# Side-chain replacements in a minibinder for a MOSC domain-containing protein

The target was a MOSC domain-containing protein from Rhodospirillales.

Target sequence: MSAFIKSIYRYPVKGLSAEELDQVTVKASKLFPYDRRFAIAHGTTEFPDGPTWLSKKHFVMLAKNPKLAQLTSEFDENTEILTLLRKGKRVSRGKLTDQTGCMLLEQFLASFLEPDVRGAPKIVENNTNAFTDIPDLQISLINIESVKDLERVVRNSVDPMRFRGNLYIQGLKAWEENNWIGKEIRVGDITLAIKSHIGRCSATNVNLDTADVDLNIPKSLQAGFGHRNMGIYASVKTGGLIQKNAPVTIG

Starting binder sequence: MEKIFELDLSIWDEDIKISKESLIKLANLSIKLGIKFTDESIQAFKKYLSLVASEEETDKIIEKLRKI

This is the structural model for those sequences.
């Protein structure tokens, strides 16, 4: 057994760039800390009772707005300040829990995404179970070797970060994680219950370095493997600390 | 302590087309919120506004941004 956690990521704002972590503490029935805590709702979206659960189509995402990949986001969890960068320079900055900070970021995004959006997008916070889809409460795991096997079918490199996973696992055989559905795994001292496959959409077609739509990942998965899945969702059964290089075992 | 938000348009390429409406909205929001800009950012605002607005309109907006 040689499987281990290669890398850990979170995505403080849905659709924006990853933040790599050296470690993370997870708890049963709680959100992965600051993972998709915020989202960018379309300007035409209505929240009659305040920010509540809405389907994914109400949010700005890479699938429809590949220009988002031109932006790098940096989130400071202590201040809750989001900094947006383009070509290595800061272009907008504001505190996400402050209406003023949100308004500036929202207007910047409206301007940046023209003509693809109507009205200023709205930054919303998802900090309760009432604001999450069932998949959003789950941790995503990506087997790096499955991504490498996909490269064989695509005939080009495939950045594993296209799949926006939380935990990247090294030391497995390709597609071995698919046998884990319905089972439990240990990651260091924690236990994860493996729930389902992750179906992939056109957001995975966006090159994260160039912002070009340069591949057709769902089509390549279907053609090569007969499905459109990459990675697995898990829920936390027994919480604790996850560190890079933590061993991953069945059972 | 001053509430300073950061907005820097100095890195927007000349090839990036941004509408007059969007630039004016950014400028007006910045004025409303009391956002202080670096001289570089003010020059970027002036540069892009001058592509889409009159000299008079541009000068009025830039003067207001400098007074923050």
């Amino acid at each position: 057994m040689s499987a281990f956690i290669k890398s850990i990521y979170r995505y403080p704002v849905k659709g924006l760039s990853a933040e790599e972590l050296d470690q993370v503490t997870v708890k049963a029935s709680k959100l992965f800390p600051y993972d998709r805590r915020f989202a960018i709702a379309h300007g035409t979206t209505e929240f009659p009772d305040g920010p509540t659960w809405l389907s994914k189509k109400h949010f700005v995402m890479l699938a429809k707005n590949p220009k988002l990949a031109q932006l790098t986001s940096e989130f400071d969890e202590n201040t809750e300040i989001l900094t947006l960068l383009r070509k290595g320079k800061r272009v907008s900055r504001g505190k996400l829990t402050d209406q003023t900070g949100c308004m500036l970021l929202e207007q910047f995004l409206a301007s940046f995404l023209e003509p693809d959006v109507r009205g200023a997008p709205k930054i919303v916070e998802n900090n309760t179970n009432a604001f999450t889809d069932i998949p959003d409460l789950q941790i995503s795991l990506i087997n790096i070797e499955s991504v490498k096997d996909l490269e064989r079918v695509v005939r080009n490199s495939v950045d594993p970060m296209r799949f926006r996973g939380n935990l990247y696992i090294q030391g497995l055989k390709a597609w071995e994680e698919n046998n884990w559905i319905g089972k439990e795994i240990r990651v260091g001292d924690i236990t994860l219950a493996i729930k389902s496959h992750i179906g992939r959409c056109s957001a995975t077609n966006v090159n994260l370095d160039t912002a070009d739509v340069d591949l057709n990942i769902p089509k390549s998965l279907q053609a090569g493997f007969g499905h459109r899945n990459m990675g697995i969702y898990a829920s936390v059964k027994t919480g604790g600390l996850i560190q890079k290089n933590a061993p991953v075992t069945i059972g | 302590m001053e509430k300073i938000f950061e907005l820097d348009l100095s890195i927007w390429d000349e090839d990036i087309k941004i509408s007059k409406e969007s630039l004016i909205k950014l400028a007006n929001l910045s004025i409303k919120l009391g956002i202080k800009f670096t001289d570089e950012s003010i020059q970027a605002f002036k540069k892009y506004l001058s592509l889409v607005a009159s000299e008079e309109e541009t000068d009025k907006i830039i003067e207001k941004l400098r007074k923050i």

All structures and effects on binding described here were predicted by computation rather than measured.

## 1. L7E/S30T

The first mutant combined the binder replacements L7E/S30T, and the modelled interface deteriorated relative to the starting design. L7E put a charge in place of a hydrophobic side chain on the strand, while S30T added a methyl group in the first helix. Neither binder could be placed reliably on the target, so contacts offered no explanation.

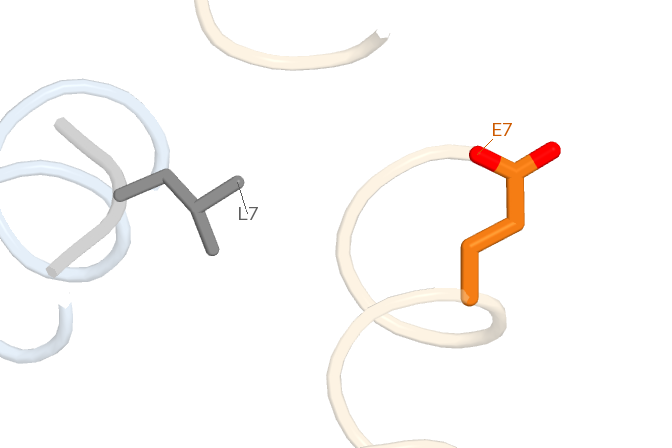
L7E in superimposed binders, with the old side chain gray and the new one orange; target residues, blue in other close-ups, are too distant to appear. Throughout, dashed lines are the polar contacts of just the one model drawn; some don't hold up in repeat predictions, and the text doesn't count them.

## 2. L7F/S22D

With the starting sequence still the working design, L7F/S22D also made the modelled interface deteriorate. The strand gained an aromatic ring and the first helix a negative charge. No dependable binding position emerged, and the two effects could not be separated.

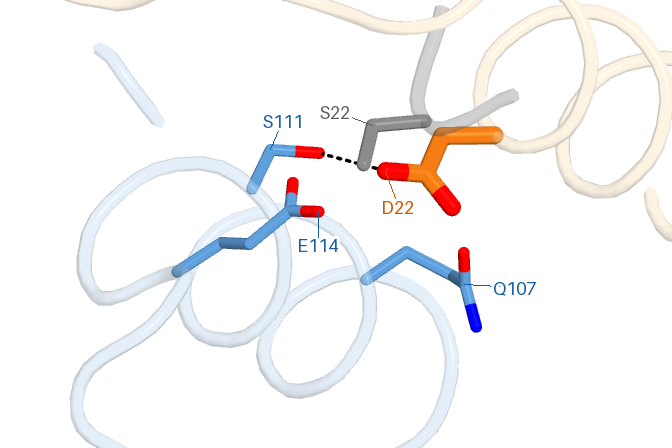
Binder replacement S22D with target Q107, S111 and E114.

## 3. S19T

The replacement S19T led to a poorer modelled interface. Threonine kept the hydroxyl of this binder loop residue and added a branch, but the binder's placement remained uncertain.

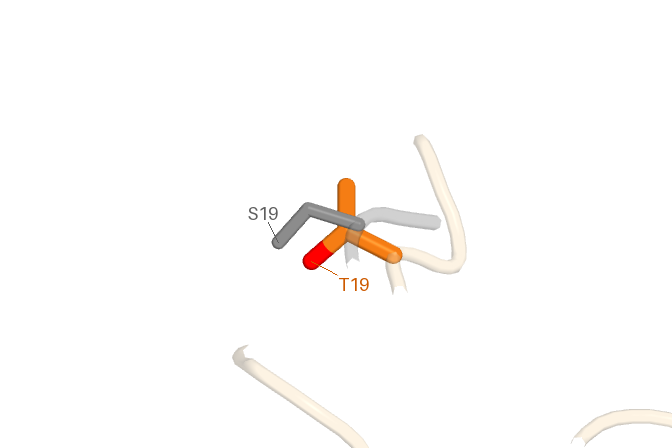
S19T in superimposed binders, with no target residue near enough to draw.

## 4. D8E

Under D8E, the modelled interface deteriorated. This acidic side chain on the binder's strand grew by one methylene group. Preserving the charge was evidently insufficient, though without a trustworthy complex the reason was unclear.

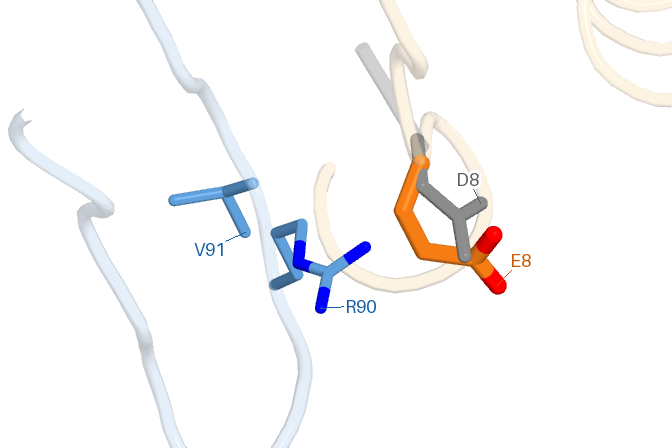
Binder replacement D8E with target R90 and V91.

## 5. L7T/K25T

The mutant L7T/K25T gave a worse modelled interface than the working design. It made a strand residue smaller and more polar and removed a positive charge from the first helix. Again, no reliable contacts were available to interpret.

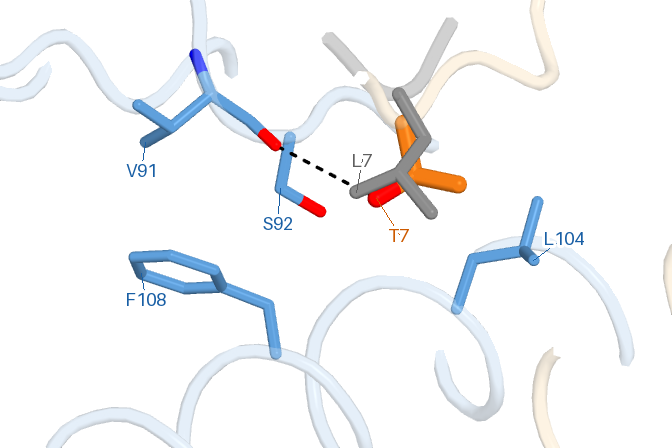
Binder replacement L7T with target V91, S92, L104 and F108.

## 6. E6R

E6R reversed a charge on the binder's strand, and the modelled interface deteriorated. Because neither version docked convincingly, the loss could not be traced to any particular charge pair.

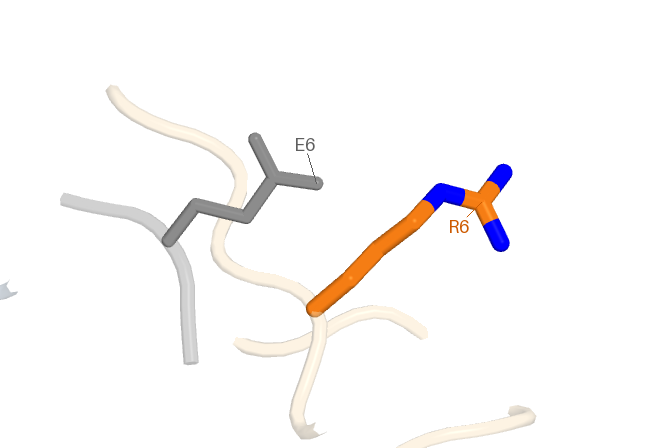
E6R in superimposed binders, with no target residue in drawing range.

## 7. W12L

With W12L, the modelled interface improved greatly, and this mutant became the working design. The binder now adopted a well-defined position, in which L12, in the loop after its strand, rested against target V91 and F112.

Leucine's compact hydrocarbon side chain suited these nonpolar partners. The large, rigid tryptophan may have been unable to fit there, although this was an inference, since W12 had never been reliably located against the target.

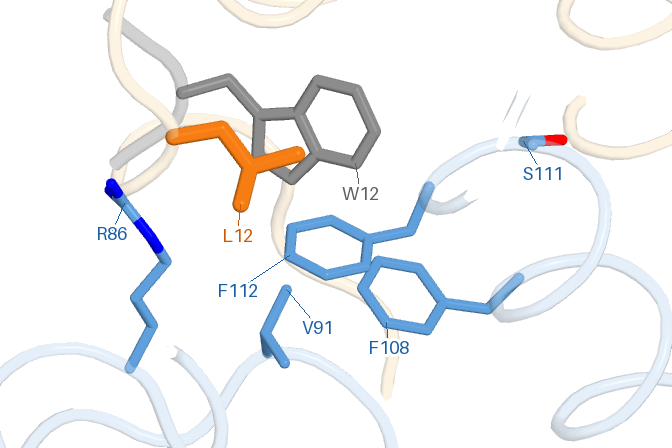
Binder replacement W12L with target R86, V91, F108, S111 and F112.

## 8. D39E

Adding D39E improved the modelled interface, and the replacement joined W12L in the working design. Neither aspartate nor glutamate at this site in the binder's second helix made a persistent target contact, and a backbone hydrogen bond between binder I11 and target R86 disappeared. The contacts therefore did not explain the gain. Glutamate's greater tendency to form helices was one possible cause.

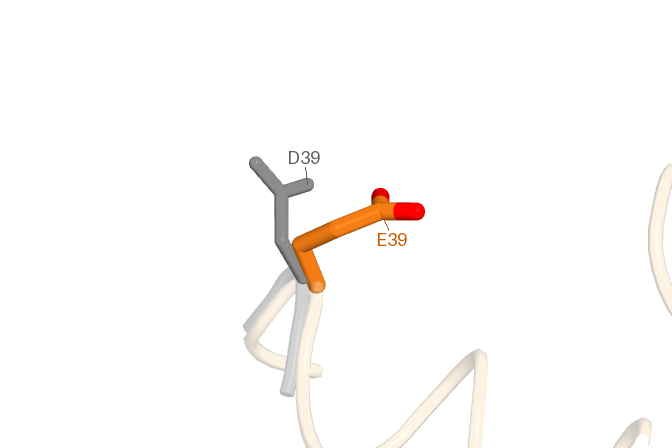
Binder replacement D39E, with no target residue close enough to show.

## 9. D8S

D8S caused the modelled interface to deteriorate sharply. Binder D8 had formed a backbone-to-backbone hydrogen bond with target V91, whereas the mutant had no dependable placement. Serine offers the same backbone groups, so that bond alone could not account for the result. The aspartate side chain may have helped shape the strand's end or complemented the positive charge of the nearby target surface.

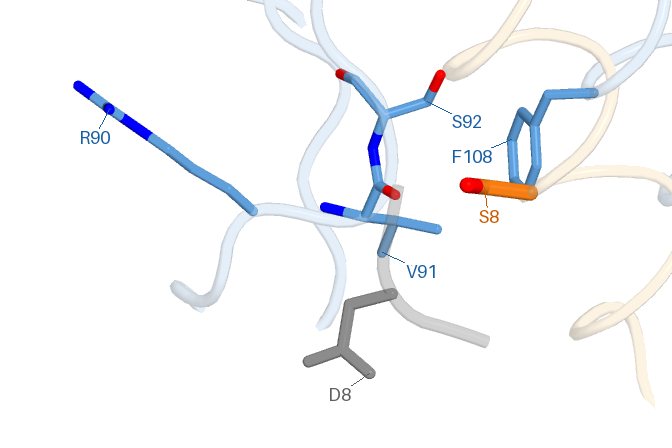
Binder replacement D8S, overlaid on the earlier complex, with target R90, V91, S92 and F108.

## 10. F5Q

When F5Q was introduced, the modelled interface deteriorated. Binder F5, just before the strand, had lain against target G94, D98 and G101, and glutamine retained only G101. Glycines leave room for a flat ring to approach the backbone, a space that a flexible, polar amide probably filled less well.

Other contacts shifted too. Binder L7 and I35 gained packing against target L104, and binder E6 a backbone hydrogen bond to target S92. Binder L29, K32 and L33 lost their packing against target Q107, T100 and L104, respectively.

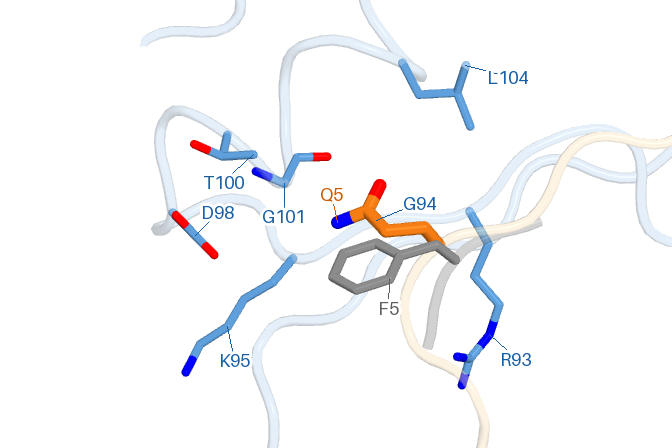
Binder replacement F5Q with target residues including G94, D98, G101 and L104.

## 11. L7N/I18F

The pair L7N/I18F produced a large deterioration in the modelled interface. In the working design, binder L7 had grazed target V91, S92, L104 and F108, while binder I18, in a loop, had brushed target S111 and E114. The mutant no longer docked reliably. Either the polar asparagine or the bulkier phenylalanine could have been responsible.

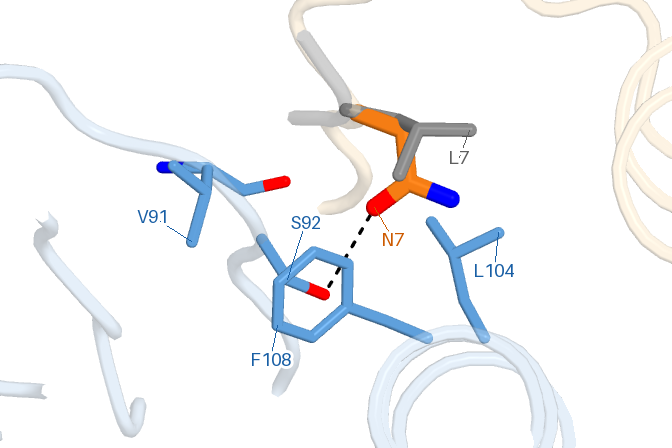
Binder replacement L7N with target V91, S92, L104 and F108.

## 12. K32Y

After K32Y, in the binder's first helix, the modelled interface deteriorated. Tyrosine met target T100 just as lysine had. Elsewhere, binder E6 gained a backbone hydrogen bond to target S92, and binder I35 reached target L104. However, binder E2, I4 and F5 lost their packing against target R93, I81 and G94, respectively, suggesting that the ring had shifted the binder at the expense of its N-terminal segment.

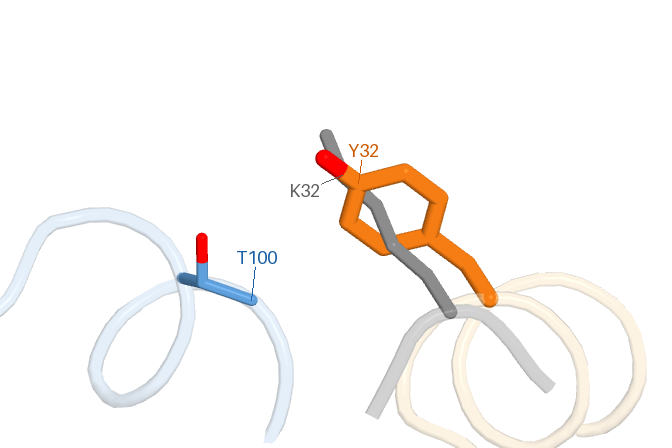
Binder replacement K32Y with target T100.

## 13. L7N

Made alone, L7N caused a severe deterioration of the modelled interface. Leucine's light contacts with target V91, S92, L104 and F108 gave way to an uncertain placement of the whole binder. Thus L7N was sufficient for a large loss without I18F. An amide probably fared poorly in these mostly hydrophobic surroundings, where it would have to shed water with few hydrogen-bond partners in return.

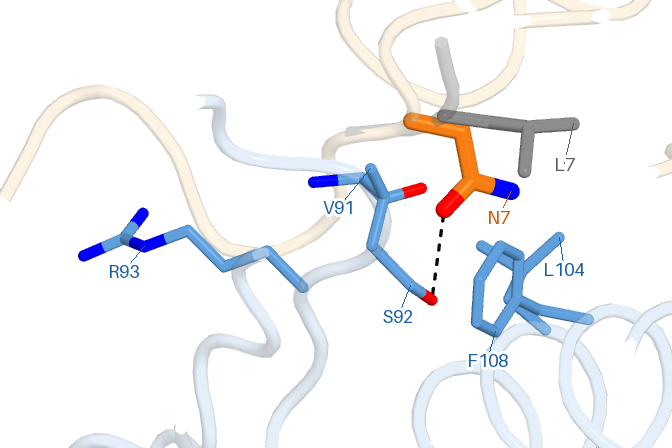
Binder replacement L7N with target V91, S92, R93, L104 and F108.

## 14. Q43K/F45W

The mutant Q43K/F45W improved the modelled interface, and both replacements entered the working design. They lay in the binder's second helix and had no lasting target contact before or after. Binder E6 gained a backbone hydrogen bond to target S92 and binder D13 settled against target R86, while binder L9 lost its packing against target F108.

The benefit was presumably indirect, perhaps a small adjustment of the binder's fold. Neither replacement could be credited individually.

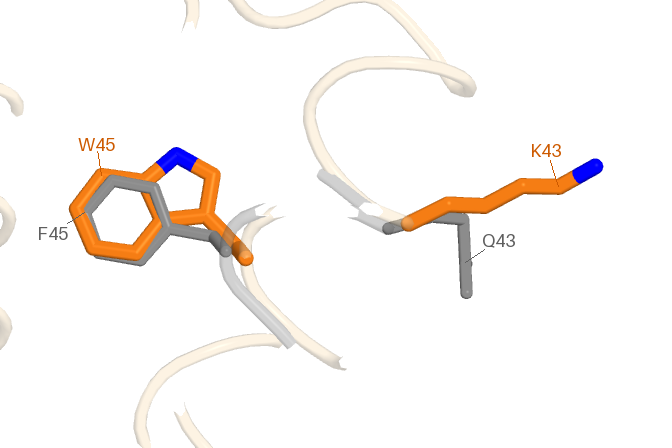
Binder replacements Q43K/F45W, with no target residue near enough to appear.

## 15. L7N/D8S

With L7N/D8S, the modelled interface deteriorated greatly. Binder L7 had been packed against target F108, and the backbone of binder D8 paired with that of target V91, but the mutant had no convincing position. Each replacement had been damaging alone, and combining them brought no rescue.

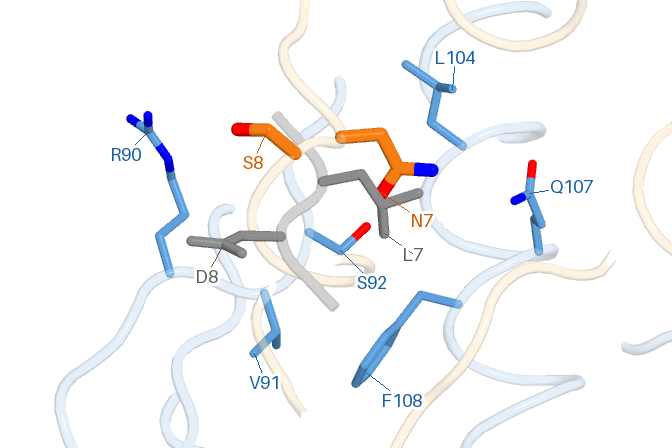
Binder replacements L7N/D8S with target R90, V91, S92, L104, Q107 and F108.

## 16. E2K/L7V

E2K/L7V left the modelled interface much worse. Binder E2, in the N-terminal loop, had formed a salt bridge with target R90, whereas lysine, sharing arginine's charge, found no stable partner. Binder L7 had leaned on target F108, but the shorter valine only skimmed target V91, S92 and F108.

Hydrogen bonds from binder S19 to target E114 and from binder S22 to target Q107 were also lost, and binder F5 exchanged target D98 for L104. Charge repulsion and looser packing were both plausible causes, but their shares could not be separated.

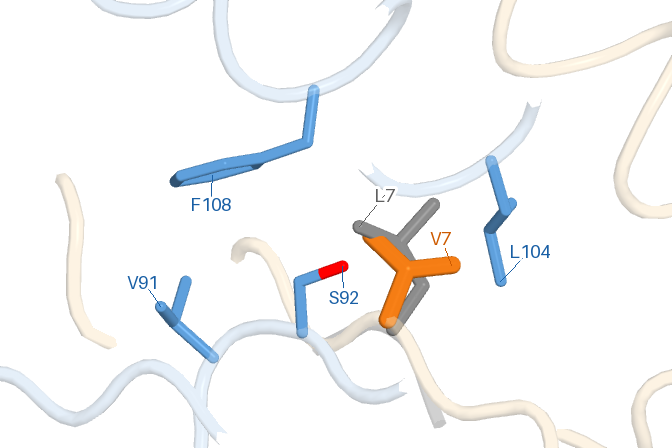
Binder replacement L7V with target V91, S92, L104 and F108.

## 17. D8S

D8S recurred, now alongside the retained Q43K/F45W, and the modelled interface again deteriorated steeply. The well-defined complex, with binder D8 bonded through its backbone to target V91, gave way to an uncertain one. The changes in the second helix had not relieved the sensitivity of this position.

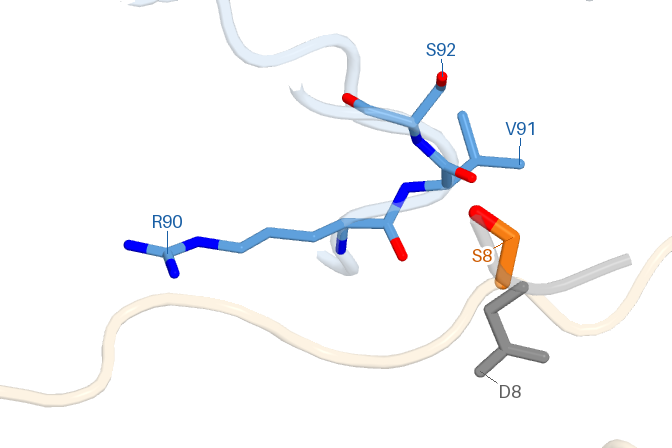
Binder replacement D8S, superimposed on the earlier complex, with target R90, V91 and S92.

## 18. D8S/L9I

For D8S/L9I, the deterioration of the modelled interface was large. Binder D8 had paired with target V91, while the adjacent binder loop residue L9 had no consistent target contact. The mutant could not be placed reliably. Since D8S alone had behaved similarly, the result said little about isoleucine.

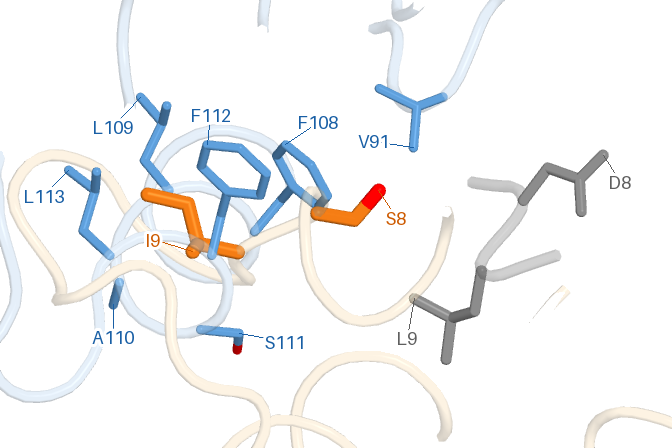
Binder replacements D8S/L9I, overlaid on the earlier complex, with target residues including V91, F108 and F112.

## The resulting design

The best design overall was mutant 14, which carried W12L/D39E/Q43K/F45W. Its modelled interface was predicted with confidence and had improved greatly over that of the starting design.

Final binder sequence: MEKIFELDLSILDEDIKISKESLIKLANLSIKLGIKFTEESIKAWKKYLSLVASEEETDKIIEKLRKI

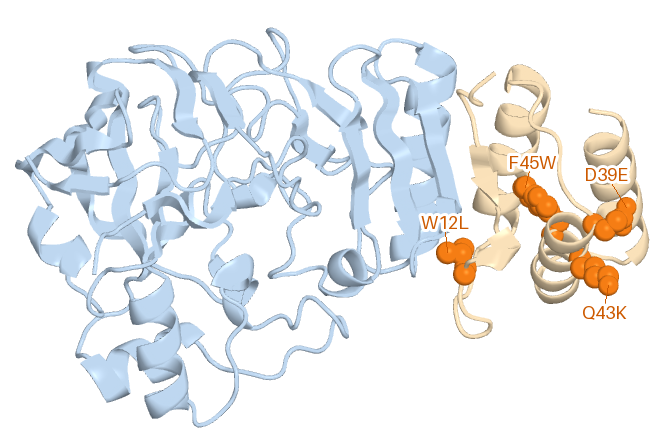
The whole final complex, with the target pale blue, the binder pale orange and side chains that differ from the start as orange spheres.

## What the predictions favored

The predictions favored medium-sized aliphatic side chains against the target's hydrophobic patch at V91, F108 and F112. At binder position 12, leucine was far preferable to tryptophan. At position 7, leucine was far preferable to asparagine, and the other alternatives appeared only in double mutants, all of them poorer. Binder I11 and I16 extended this packing, while binder L26, L29 and L33 lined the target helix from T100 to F108, although these positions were never varied.

Along the target strand, binder E6 and D8 paired through their backbones with target R93 and V91. Aspartate was preferred at binder position 8, and an aromatic ring over an amide at position 5, facing target G94 and G101. Binder E2 and E6 formed salt bridges with target R90, as did binder D13 with target R86, suggesting a preference for acidic residues there. Binder S19 and S22 supplied hydrogen bonds to target E114.

The predictions argued against polar amides at binder positions 5 and 7, serine at 8, bulky rings at 12 and 32, and probably positive charges facing target R90. They favored keeping D39E and the pair Q43K/F45W, even though none of those residues made steady contact with the target.